Nanobody mutations against a dinitrogenase iron-molybdenum cofactor protein

The target is the protein annotated as dinitrogenase iron-molybdenum cofactor, from Clostridiaceae, or possibly one domain of it.

Target sequence: MRIAVAVTGDIISDHFGHCENYQVFELENGEIIKEENHKNPGHAPGITPPIFVAGLNVEAAIGGTVGQGAVDVMKEAGVDVILGVSGDPRTAAKDYAAGKLSTDADAIKKCGNC

Starting nanobody, numbered sequentially along the chain: QVQLVETGGGLVQTGGSLRLSCKASGRTDSIRYVGWFRQAPGKERDFVAKIFWLTGSTTYADSVKGRFTISRDNASNMVYLLMNNLKPEDTAVYYCAAPAILRDSYGNLYLRTYWGQGTQVTVSS

Predicted structure:
């Protein structure tokens, strides 16, 4: 199981698309067996954060808030998008793998540039 | 481009089994996952099962857990849906689908989902 978490300052970022890094956790039997760190490319030419995350071969993406367009892209790519999450990235990844995490409906922003 | 072709549909009795096949060709290195979806007459297209192309991780709809098994053979680019203990409510057109991340002629990355033409599964009483 591969899970991406938007991270700023070693904690889950409030802004999924504007985080510093996407950390990817590989889990087996509820335990993290591998961690990867991927610098957020931002809106560099030819790529966007949701497309970048979808390309990391993850089953889920965790963060604070993001615009609906990015949610739609990631969901089409098969990524379960979990928003409204704060705190420690490793704890969130483990909680997702345990089925304890769900999206806060208020975390999906209405703004077009999130 | 990615092309998908489904086979294996047909008519079966309640409690019977079928195995659907999905052959992927073209830019298969770009596929994120292969999934099976189904659409009954007058209903929306529903998710059935998916398998991630790289990791082989699987996900099932609750309505098919324990009865259906998705598997892959990456050497032949085949994805299978083994359907056991079929019920009349499983009657639908079954589609395989593959979301892929590709580059356009300007070098921009984009996501596109490719669909097969569908195969009919009919489960009689």
């Amino acid at each position: 199981m591969r899970i991406a978490v938007a991270v700023t300052g070693d904690i889950i970022s409030d802004h999924f698309g504007h985080c510093e890094n996407y950390q990817v956790f590989e889990l087996e039997n509820g335990e993290i067996i591998k961690e990867e760190n991927h610098k957020n490319p931002g809106h560099a030419p030819g790529i966007t954060p949701p497309i970048f995350v979808a390309g990391l071969n993850v089953e889920a993406a965790i963060g604070g808030t993001v615009g609906q367009g990015a949610v739609d892209v990631m969901k089409e790519a098969g990524v379960d998008v979990i928003l409204g999450v704060s705190g420690d990235p490793r704890t969130a990844a483990k909680d997702y793998a345990a089925g304890k995490l769900s999206t806060d409906a208020d975390a999906i922003k209405k703004c077009g540039n999130c | 481009q990615v092309q998908l072709v489904e086979t294996g549909g047909g008519l079966v009795q309640t409690g019977g089994s079928l195995r659907l096949s999905c052959k992927a060709s073209g830019r298969t290195d770009s596929i994120r996952y292969v999934g099976w979806f189904r659409q009954a007459p007058g209903k929306e297209r529903d998710f059935v099962a998916k398998i991630f192309w790289l990791t082989g991780s699987t996900t099932y709809a609750d309505s098919v857990k324990g009865r259906f098994t998705i598997s892959r053979d990456n050497a032949s680019n085949m994805v299978y849906l083994l359907m056991n203990n079929l019920k009349p409510e499983d009657t639908a057109v079954y589609y395989c689908a593959a979301p892929a991340i590709l580059r356009d002629s300007y070098g921009n990355l984009y996501l596109r989902t490719y669909w097969g033409q569908g195969t009919q599964v009919t489960v009689s009483s």

Every structure and every effect on binding described here comes from computation, not experiment.

1. Q: What does Arg32Asn/Tyr33Ile/Lys50Tyr, in CDR1 and CDR2, do to the starting nanobody? A: Computed binding goes down sharply, and the variant cannot be placed reliably. Originally, Arg32 hydrogen-bonds to target Asn57, Tyr33 lies against target Ala77 and Gly78, and Lys50 hydrogen-bonds to that glycine's backbone. Changing them together obscures which matters most, and the start remains the working design.

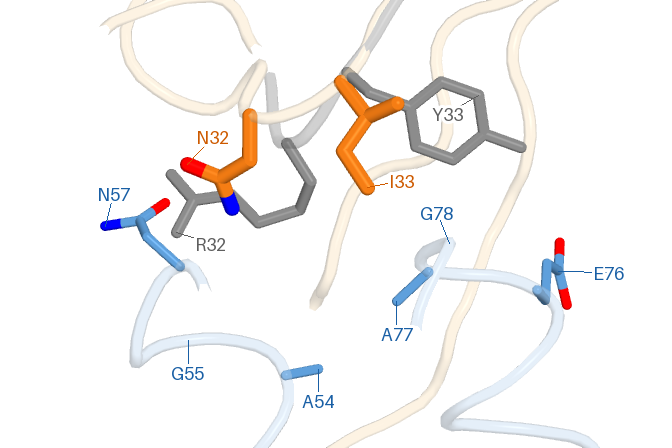
Arg32Asn and Tyr33Ile, overlaid on the earlier pose near target Asn57, Ala77 and Gly78, with old side chains gray, new ones orange and target residues blue. Dashes in these pictures mark polar contacts in a single prediction; only those that persist from model to model count as bonds in the text.

2. Q: How does Ile101Met/Tyr110Met fare in CDR3? A: Computed binding goes down. Ile101 rests on Ala54 in a target helix, whereas methionine meets target Ile51 instead. Tyr110 only grazes Ile51, and its replacement makes no lasting contact. Either mutation could be responsible, and neither is kept.

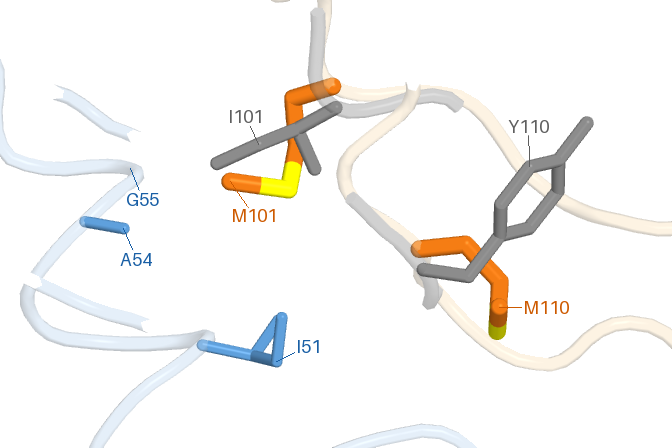
Ile101Met and Tyr110Met beside target Ile51, Ala54 and Gly55.

3. Q: What about Leu54Phe alone, in CDR2? A: Computed binding goes up, making this the working design. Both side chains lean on Asn57 in a target loop. Since the partner is unchanged, the gain may come from a broad, flat ring covering it better than branched leucine does.

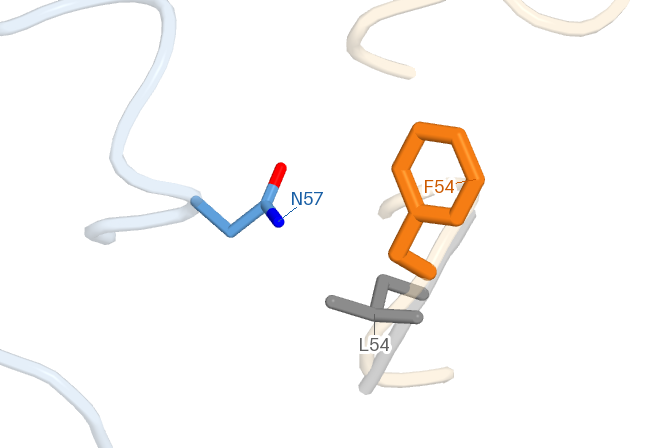
Leu54Phe next to target Asn57.

4. Q: What follows from Phe54Gly/Ser57Asp in the same loop? A: Computed binding goes far down. Glycine hardly reaches target Asn57. Ser57 had hydrogen-bonded to target Glu59; aspartate bonds to the backbone of target Met1 but brings its negative charge close to Glu59. Lost packing and repulsion probably both outweigh a new contact between binder Thr55 and target Arg2.

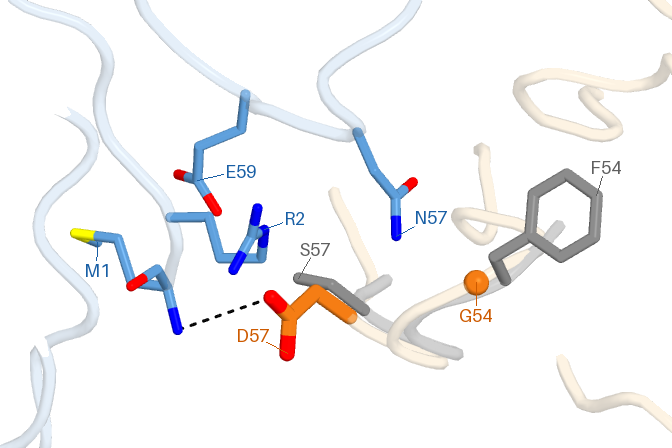
Phe54Gly and Ser57Asp with target Met1, Arg2, Asn57 and Glu59.

5. Q: Where does Tyr33Lys/Phe52Ile/Thr55Leu, across CDR1 and CDR2, lead? A: To a large drop in computed binding, with no dependable placement. In the working design, Tyr33 covers target Ala77 and Gly78, Phe52 covers Glu59 and Gly78, and Thr55 just brushes Arg2 and Asn57. Removing both rings around Gly78 is a plausible cause, though no mutation is isolated.

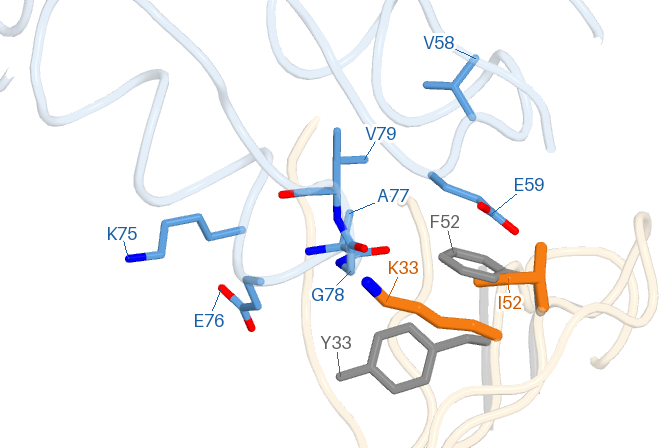
Tyr33Lys and Phe52Ile, overlaid on the earlier pose near target Glu59, Ala77 and Gly78.

6. Q: What happens with Pro99Asn/Asn108His in CDR3? A: Computed binding goes down steeply, leaving the complex uncertain. Pro99 had sat against Glu76 in a target helix, and Asn108 against Gly46 in a target loop. Proline may help hold CDR3 in shape, or histidine may fit poorly; this pair cannot tell us which.

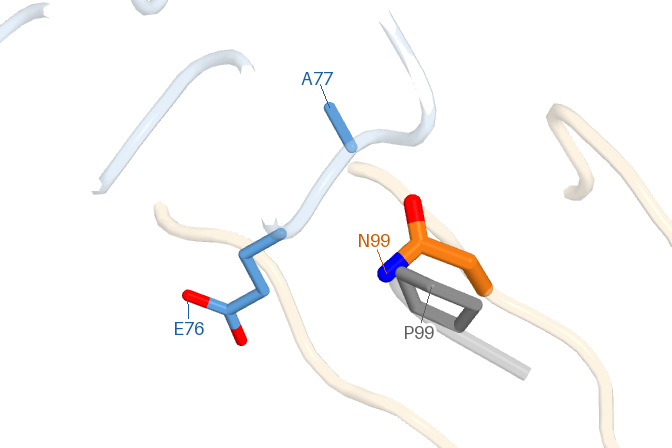
Pro99Asn by target Glu76 and Ala77.

7. Q: And Arg32Lys/Tyr33Ile/Ile101Leu, in CDR1 and CDR3? A: Computed binding goes far down, and no trustworthy arrangement emerges. Lysine keeps the charge but lacks the guanidinium group of the arginine that bonds to target Asn57. Leucine moves the branch of the side chain facing target Ala54. Tyr33 loses its ring, as in variants 1 and 5, which makes it a suspect without proving the case.

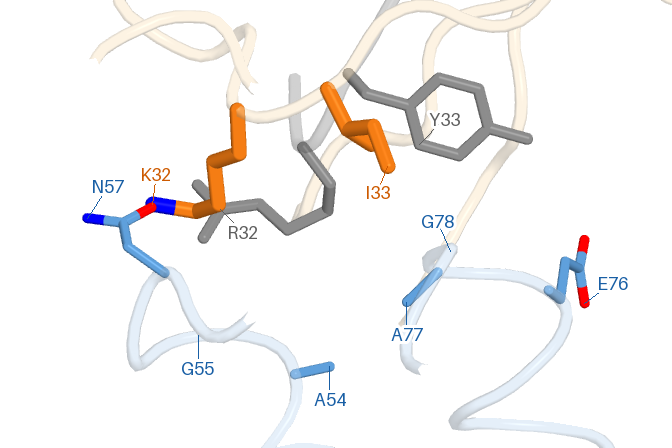
Arg32Lys and Tyr33Ile near target Asn57, Ala77 and Gly78.

8. Q: What is the effect of Phe52Ser by itself, in CDR2? A: This one mutation sends computed binding down sharply and leaves the nanobody without a settled position. Phenylalanine had spanned target Glu59 and Gly78. Glycine leaves its backbone exposed for a ring to lie on, and serine is probably too small to fill that space.

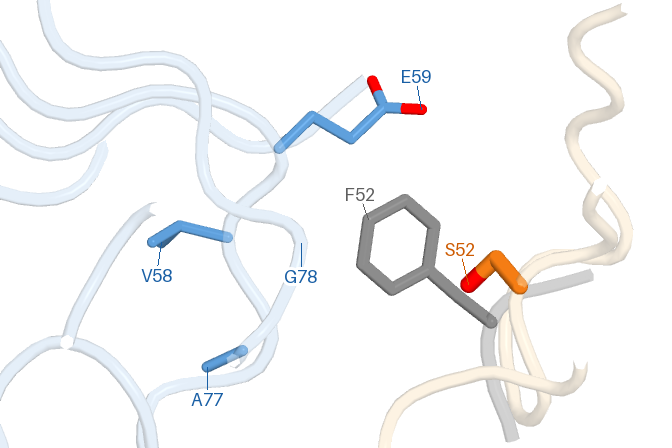
Phe52Ser facing target Glu59 and Gly78.

9. Q: How does Phe52Tyr/Ser57Arg, also in CDR2, compare? A: Computed binding goes up, and both mutations join the working design. Tyrosine keeps a ring against target Glu59 and adds a hydrogen bond to the Gly78 backbone. Arginine replaces serine's hydrogen bond to Glu59 with a salt bridge, while lying along that residue and target Met1. Both changes suit the site chemically, so their shares are unresolved.

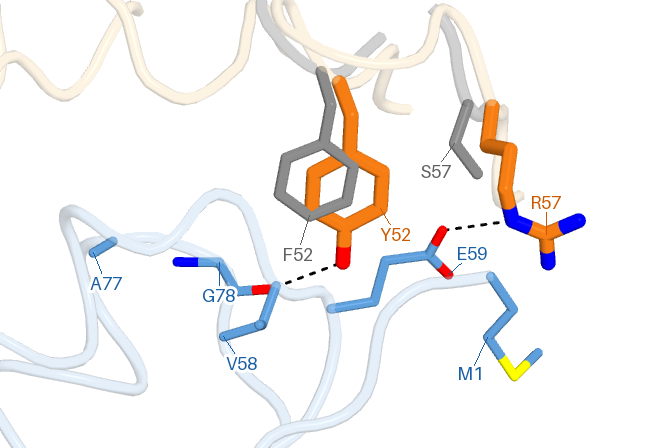
Phe52Tyr and Ser57Arg with target Met1, Glu59 and Gly78.

10. Q: What does Ile101Val do on its own in CDR3? A: Computed binding goes down, so isoleucine stays. Valine, one carbon smaller, still meets target Ala54 and also touches Gly55, while binder Arg32 gains a hydrogen bond to the Gly55 backbone. These contacts do not explain the decline.

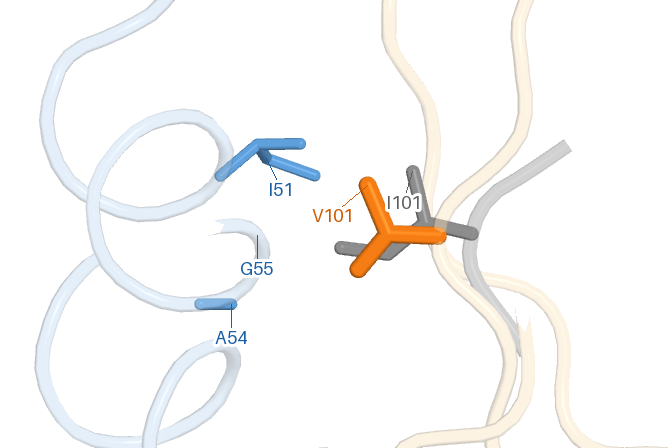
Ile101Val against target Ala54 and Gly55.

11. Q: What if CDR1 changes too, giving Arg32Asn/Ile101Val? A: Computed binding again goes down relative to the working design. Asn32 trades arginine's bond to target Asn57 for bonds to the backbone of Ala54 and Ala77, and Val101 touches Ala54 and Gly55. Binder Pro99 shifts from target Glu76 to Ala77, and Thr55 meets target Arg2. The rearrangement brings no net benefit.

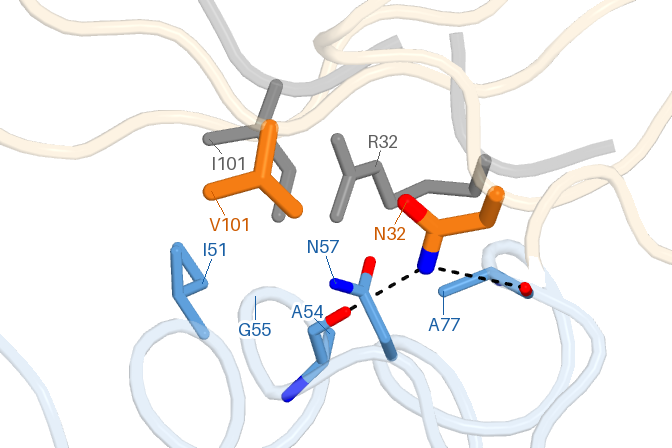
Arg32Asn and Ile101Val near target Ala54, Gly55, Asn57 and Ala77.

12. Q: What comes of Arg32Asn/Tyr33Phe/Phe54Ile, in CDR1 and CDR2? A: Computed binding goes down a long way. Asn32 now bonds to the backbone of target Val58 and Ala77, Phe33 still covers Ala77 and Gly78, and Ile54 still meets Asn57. With so much preserved, the contacts leave the size of the fall unexplained. Losing the ring at binder position 54 may contribute, in line with variant 3.

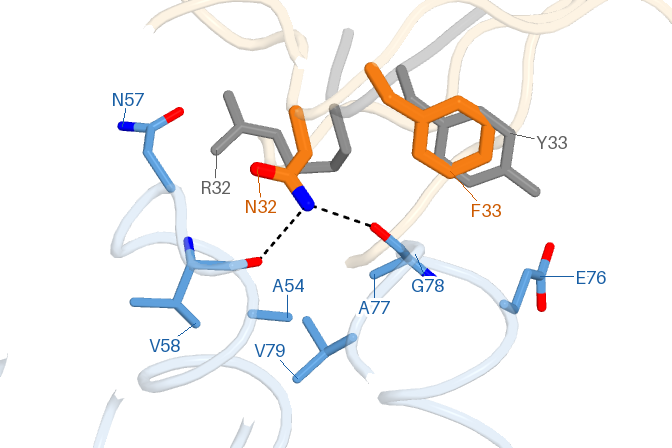
Arg32Asn and Tyr33Phe among target Asn57, Val58, Ala77 and Gly78.

13. Q: What about Tyr52Ser/Ile101Val/Leu111Pro, in CDR2 and CDR3? A: Computed binding goes far down, with no credible fit to the target. Serine at 52 was already damaging alone, and valine at 101 was unfavorable. Leu111 had rested on target Val73, Glu76 and Ala77; proline might distort the binder's loop there, but its effect cannot be separated.

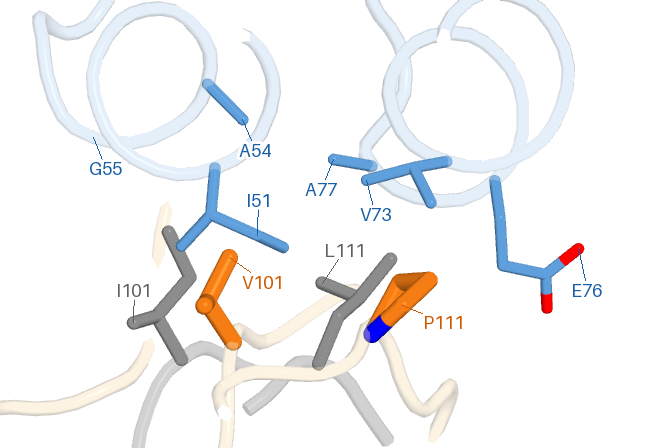
Ile101Val and Leu111Pro beside target Ala54, Val73, Glu76 and Ala77.

14. Q: How does Arg32Asn/Ile101Val/Leu111Ala, in CDR1 and CDR3, turn out? A: Computed binding goes up, and all three mutations enter the working design. Only Leu111Ala distinguishes this from variant 11, so it makes the difference in this setting. Alanine gives up target Val73 but keeps Glu76 and Ala77, and its small size may let the nanobody settle differently. Asn32 bonds to the target backbone at Ala77 and Gly78, Val101 reaches target Ile51, Ala54 and Gly55, and Phe54 and Thr55 meet target Arg2. In exchange, Tyr33 leaves target Ala77, Tyr52 loses its bond to target Gly78, and Pro99 moves from target Glu76 to Ala77.

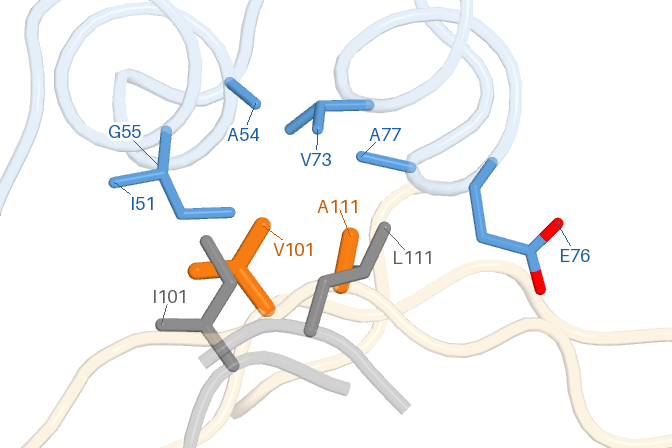
Ile101Val and Leu111Ala with target Ile51, Ala54, Gly55, Val73, Glu76 and Ala77.

15. Q: What does Arg57Ala change in CDR2? A: It takes computed binding down, so arginine is retained. Alanine scarcely touches target Glu59, forfeiting the salt bridge and the contact with Met1. This single mutation suggests that arginine contributes through its charge, its length or both.

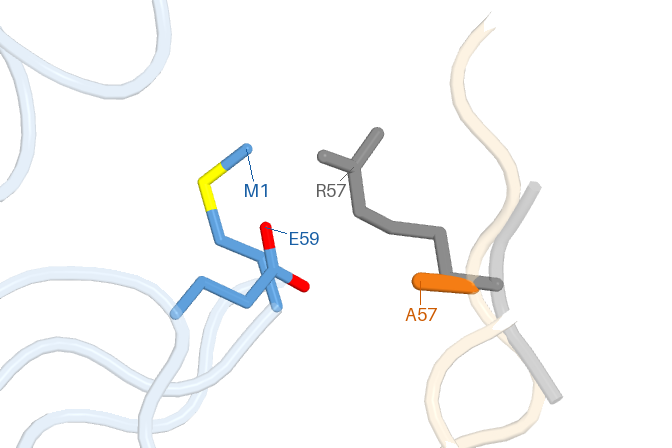
Arg57Ala opposite target Met1 and Glu59.

16. Q: Where does Phe54Tyr/Arg112Leu, in CDR2 and CDR3, leave the design? A: Computed binding is about level, and the working design stands. Tyrosine lies against target Arg2 and Asn57 just as phenylalanine does, while either residue at 112 only skims target Glu76. The ring's extra hydroxyl and the peripheral charge seem to matter little, unless their effects cancel.

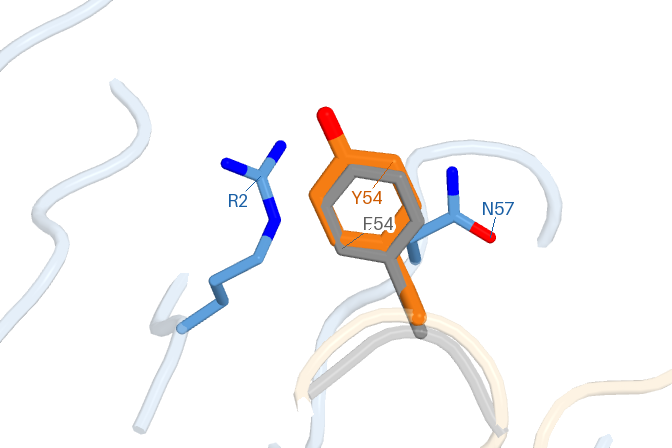
Phe54Tyr alongside target Arg2 and Asn57.

17. Q: What results from Tyr33Gln/Arg57Tyr/Leu109Met, one mutation in each CDR? A: Computed binding goes down heavily. Met109 preserves leucine's backbone bond to target Gly46 and its contacts with Ile47 and Ile51. Gln33 stays on target Gly78 and bonds to its backbone, but Tyr57 keeps only target Met1, losing the salt bridge. Binder Thr55 gains a bond to target Glu59, while Asn32 loses its backbone bonds and Phe54 leaves target Arg2. The damage probably lies in CDR1 and CDR2.

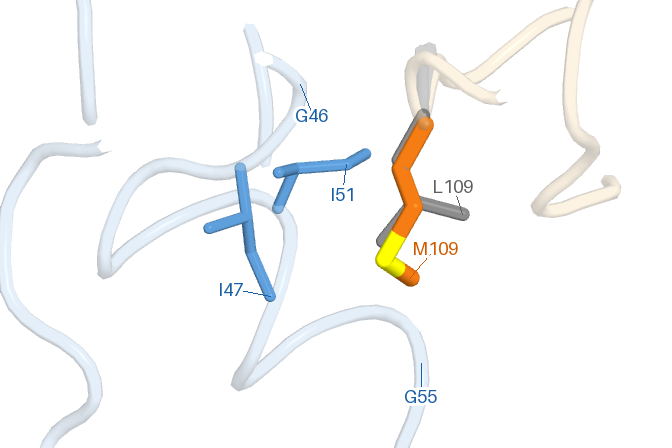
Leu109Met near target Gly46, Ile47 and Ile51.

18. Q: What is the effect of Val101Tyr alone, in CDR3? A: Down goes computed binding, by a wide margin, and the binding position becomes uncertain. Valine fits against Ile51, Ala54 and Gly55 on a target helix. A tyrosine ring is probably too bulky for that snug spot.

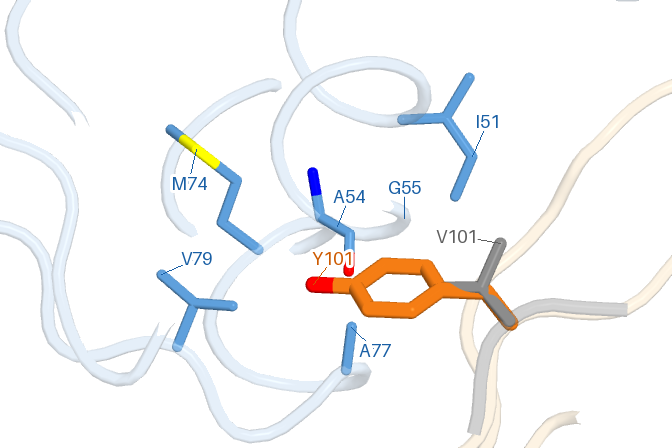
Val101Tyr, overlaid on the earlier pose by target Ile51, Ala54 and Gly55.

19. Q: And Tyr52Arg/Phe54Gln/Val101Phe, in CDR2 and CDR3? A: Computed binding goes far down, without a convincing complex. The variant removes the rings lying on target Glu59, Arg2 and Asn57, and puts one where valine meets target Ile51, Ala54 and Gly55. Each change resembles an earlier unfavorable one, so none can be singled out.

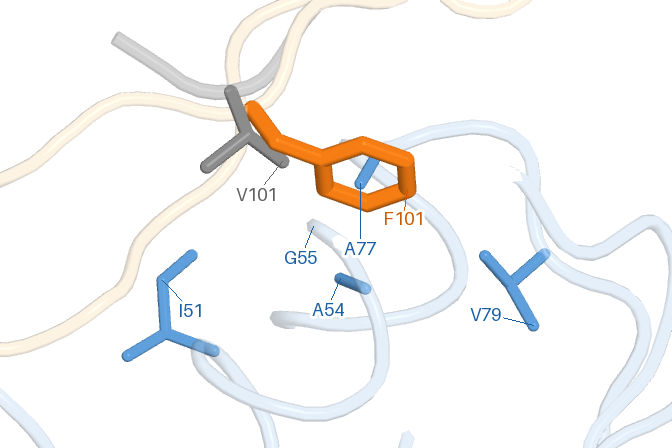
Val101Phe, overlaid on the earlier pose by target Ile51, Ala54 and Gly55.

The best design overall is variant 14, with a confidently modelled interface and computed binding far above the start. It carries Arg32Asn/Phe52Tyr/Leu54Phe/Ser57Arg/Ile101Val/Leu111Ala.

Final sequence: QVQLVETGGGLVQTGGSLRLSCKASGRTDSINYVGWFRQAPGKERDFVAKIYWFTGRTTYADSVKGRFTISRDNASNMVYLLMNNLKPEDTAVYYCAAPAVLRDSYGNLYARTYWGQGTQVTVSS

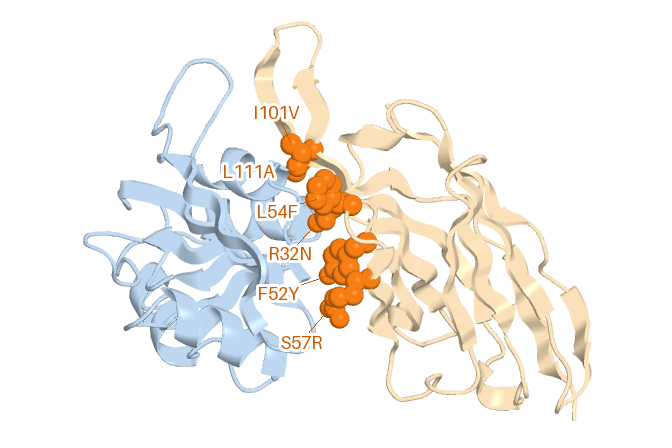
The whole final complex, with the target pale blue, the binder pale orange and side chains that differ from the start as orange spheres.

So what does this target want from a binder? In CDR2, the predictions favor aromatic rings at 52, against target Glu59, and at 54, against target Arg2 and Asn57, plus arginine at 57 to pair with Glu59. In CDR1, they favor keeping Tyr33 over target Gly78, although it is never changed alone.

In CDR3, they favor a compact, branched hydrophobic residue at 101 and alanine at 111. Val101 and the backbone-binding Asn32 appear in an improved design only alongside Ala111, so the three are best carried together. The modelled interface also rests on Pro99 against target Ala77 and Gly78, Asn108 and Leu109 at target Gly46, Leu109 against Ile47 and Ile51, and Thr113 hydrogen-bonding to Glu76, though none is tested singly.

The predictions argue most directly against serine at binder position 52, alanine at 57 and a large ring at 101. Less directly, they discourage removing the ring at 54 or placing a negative charge beside target Glu59.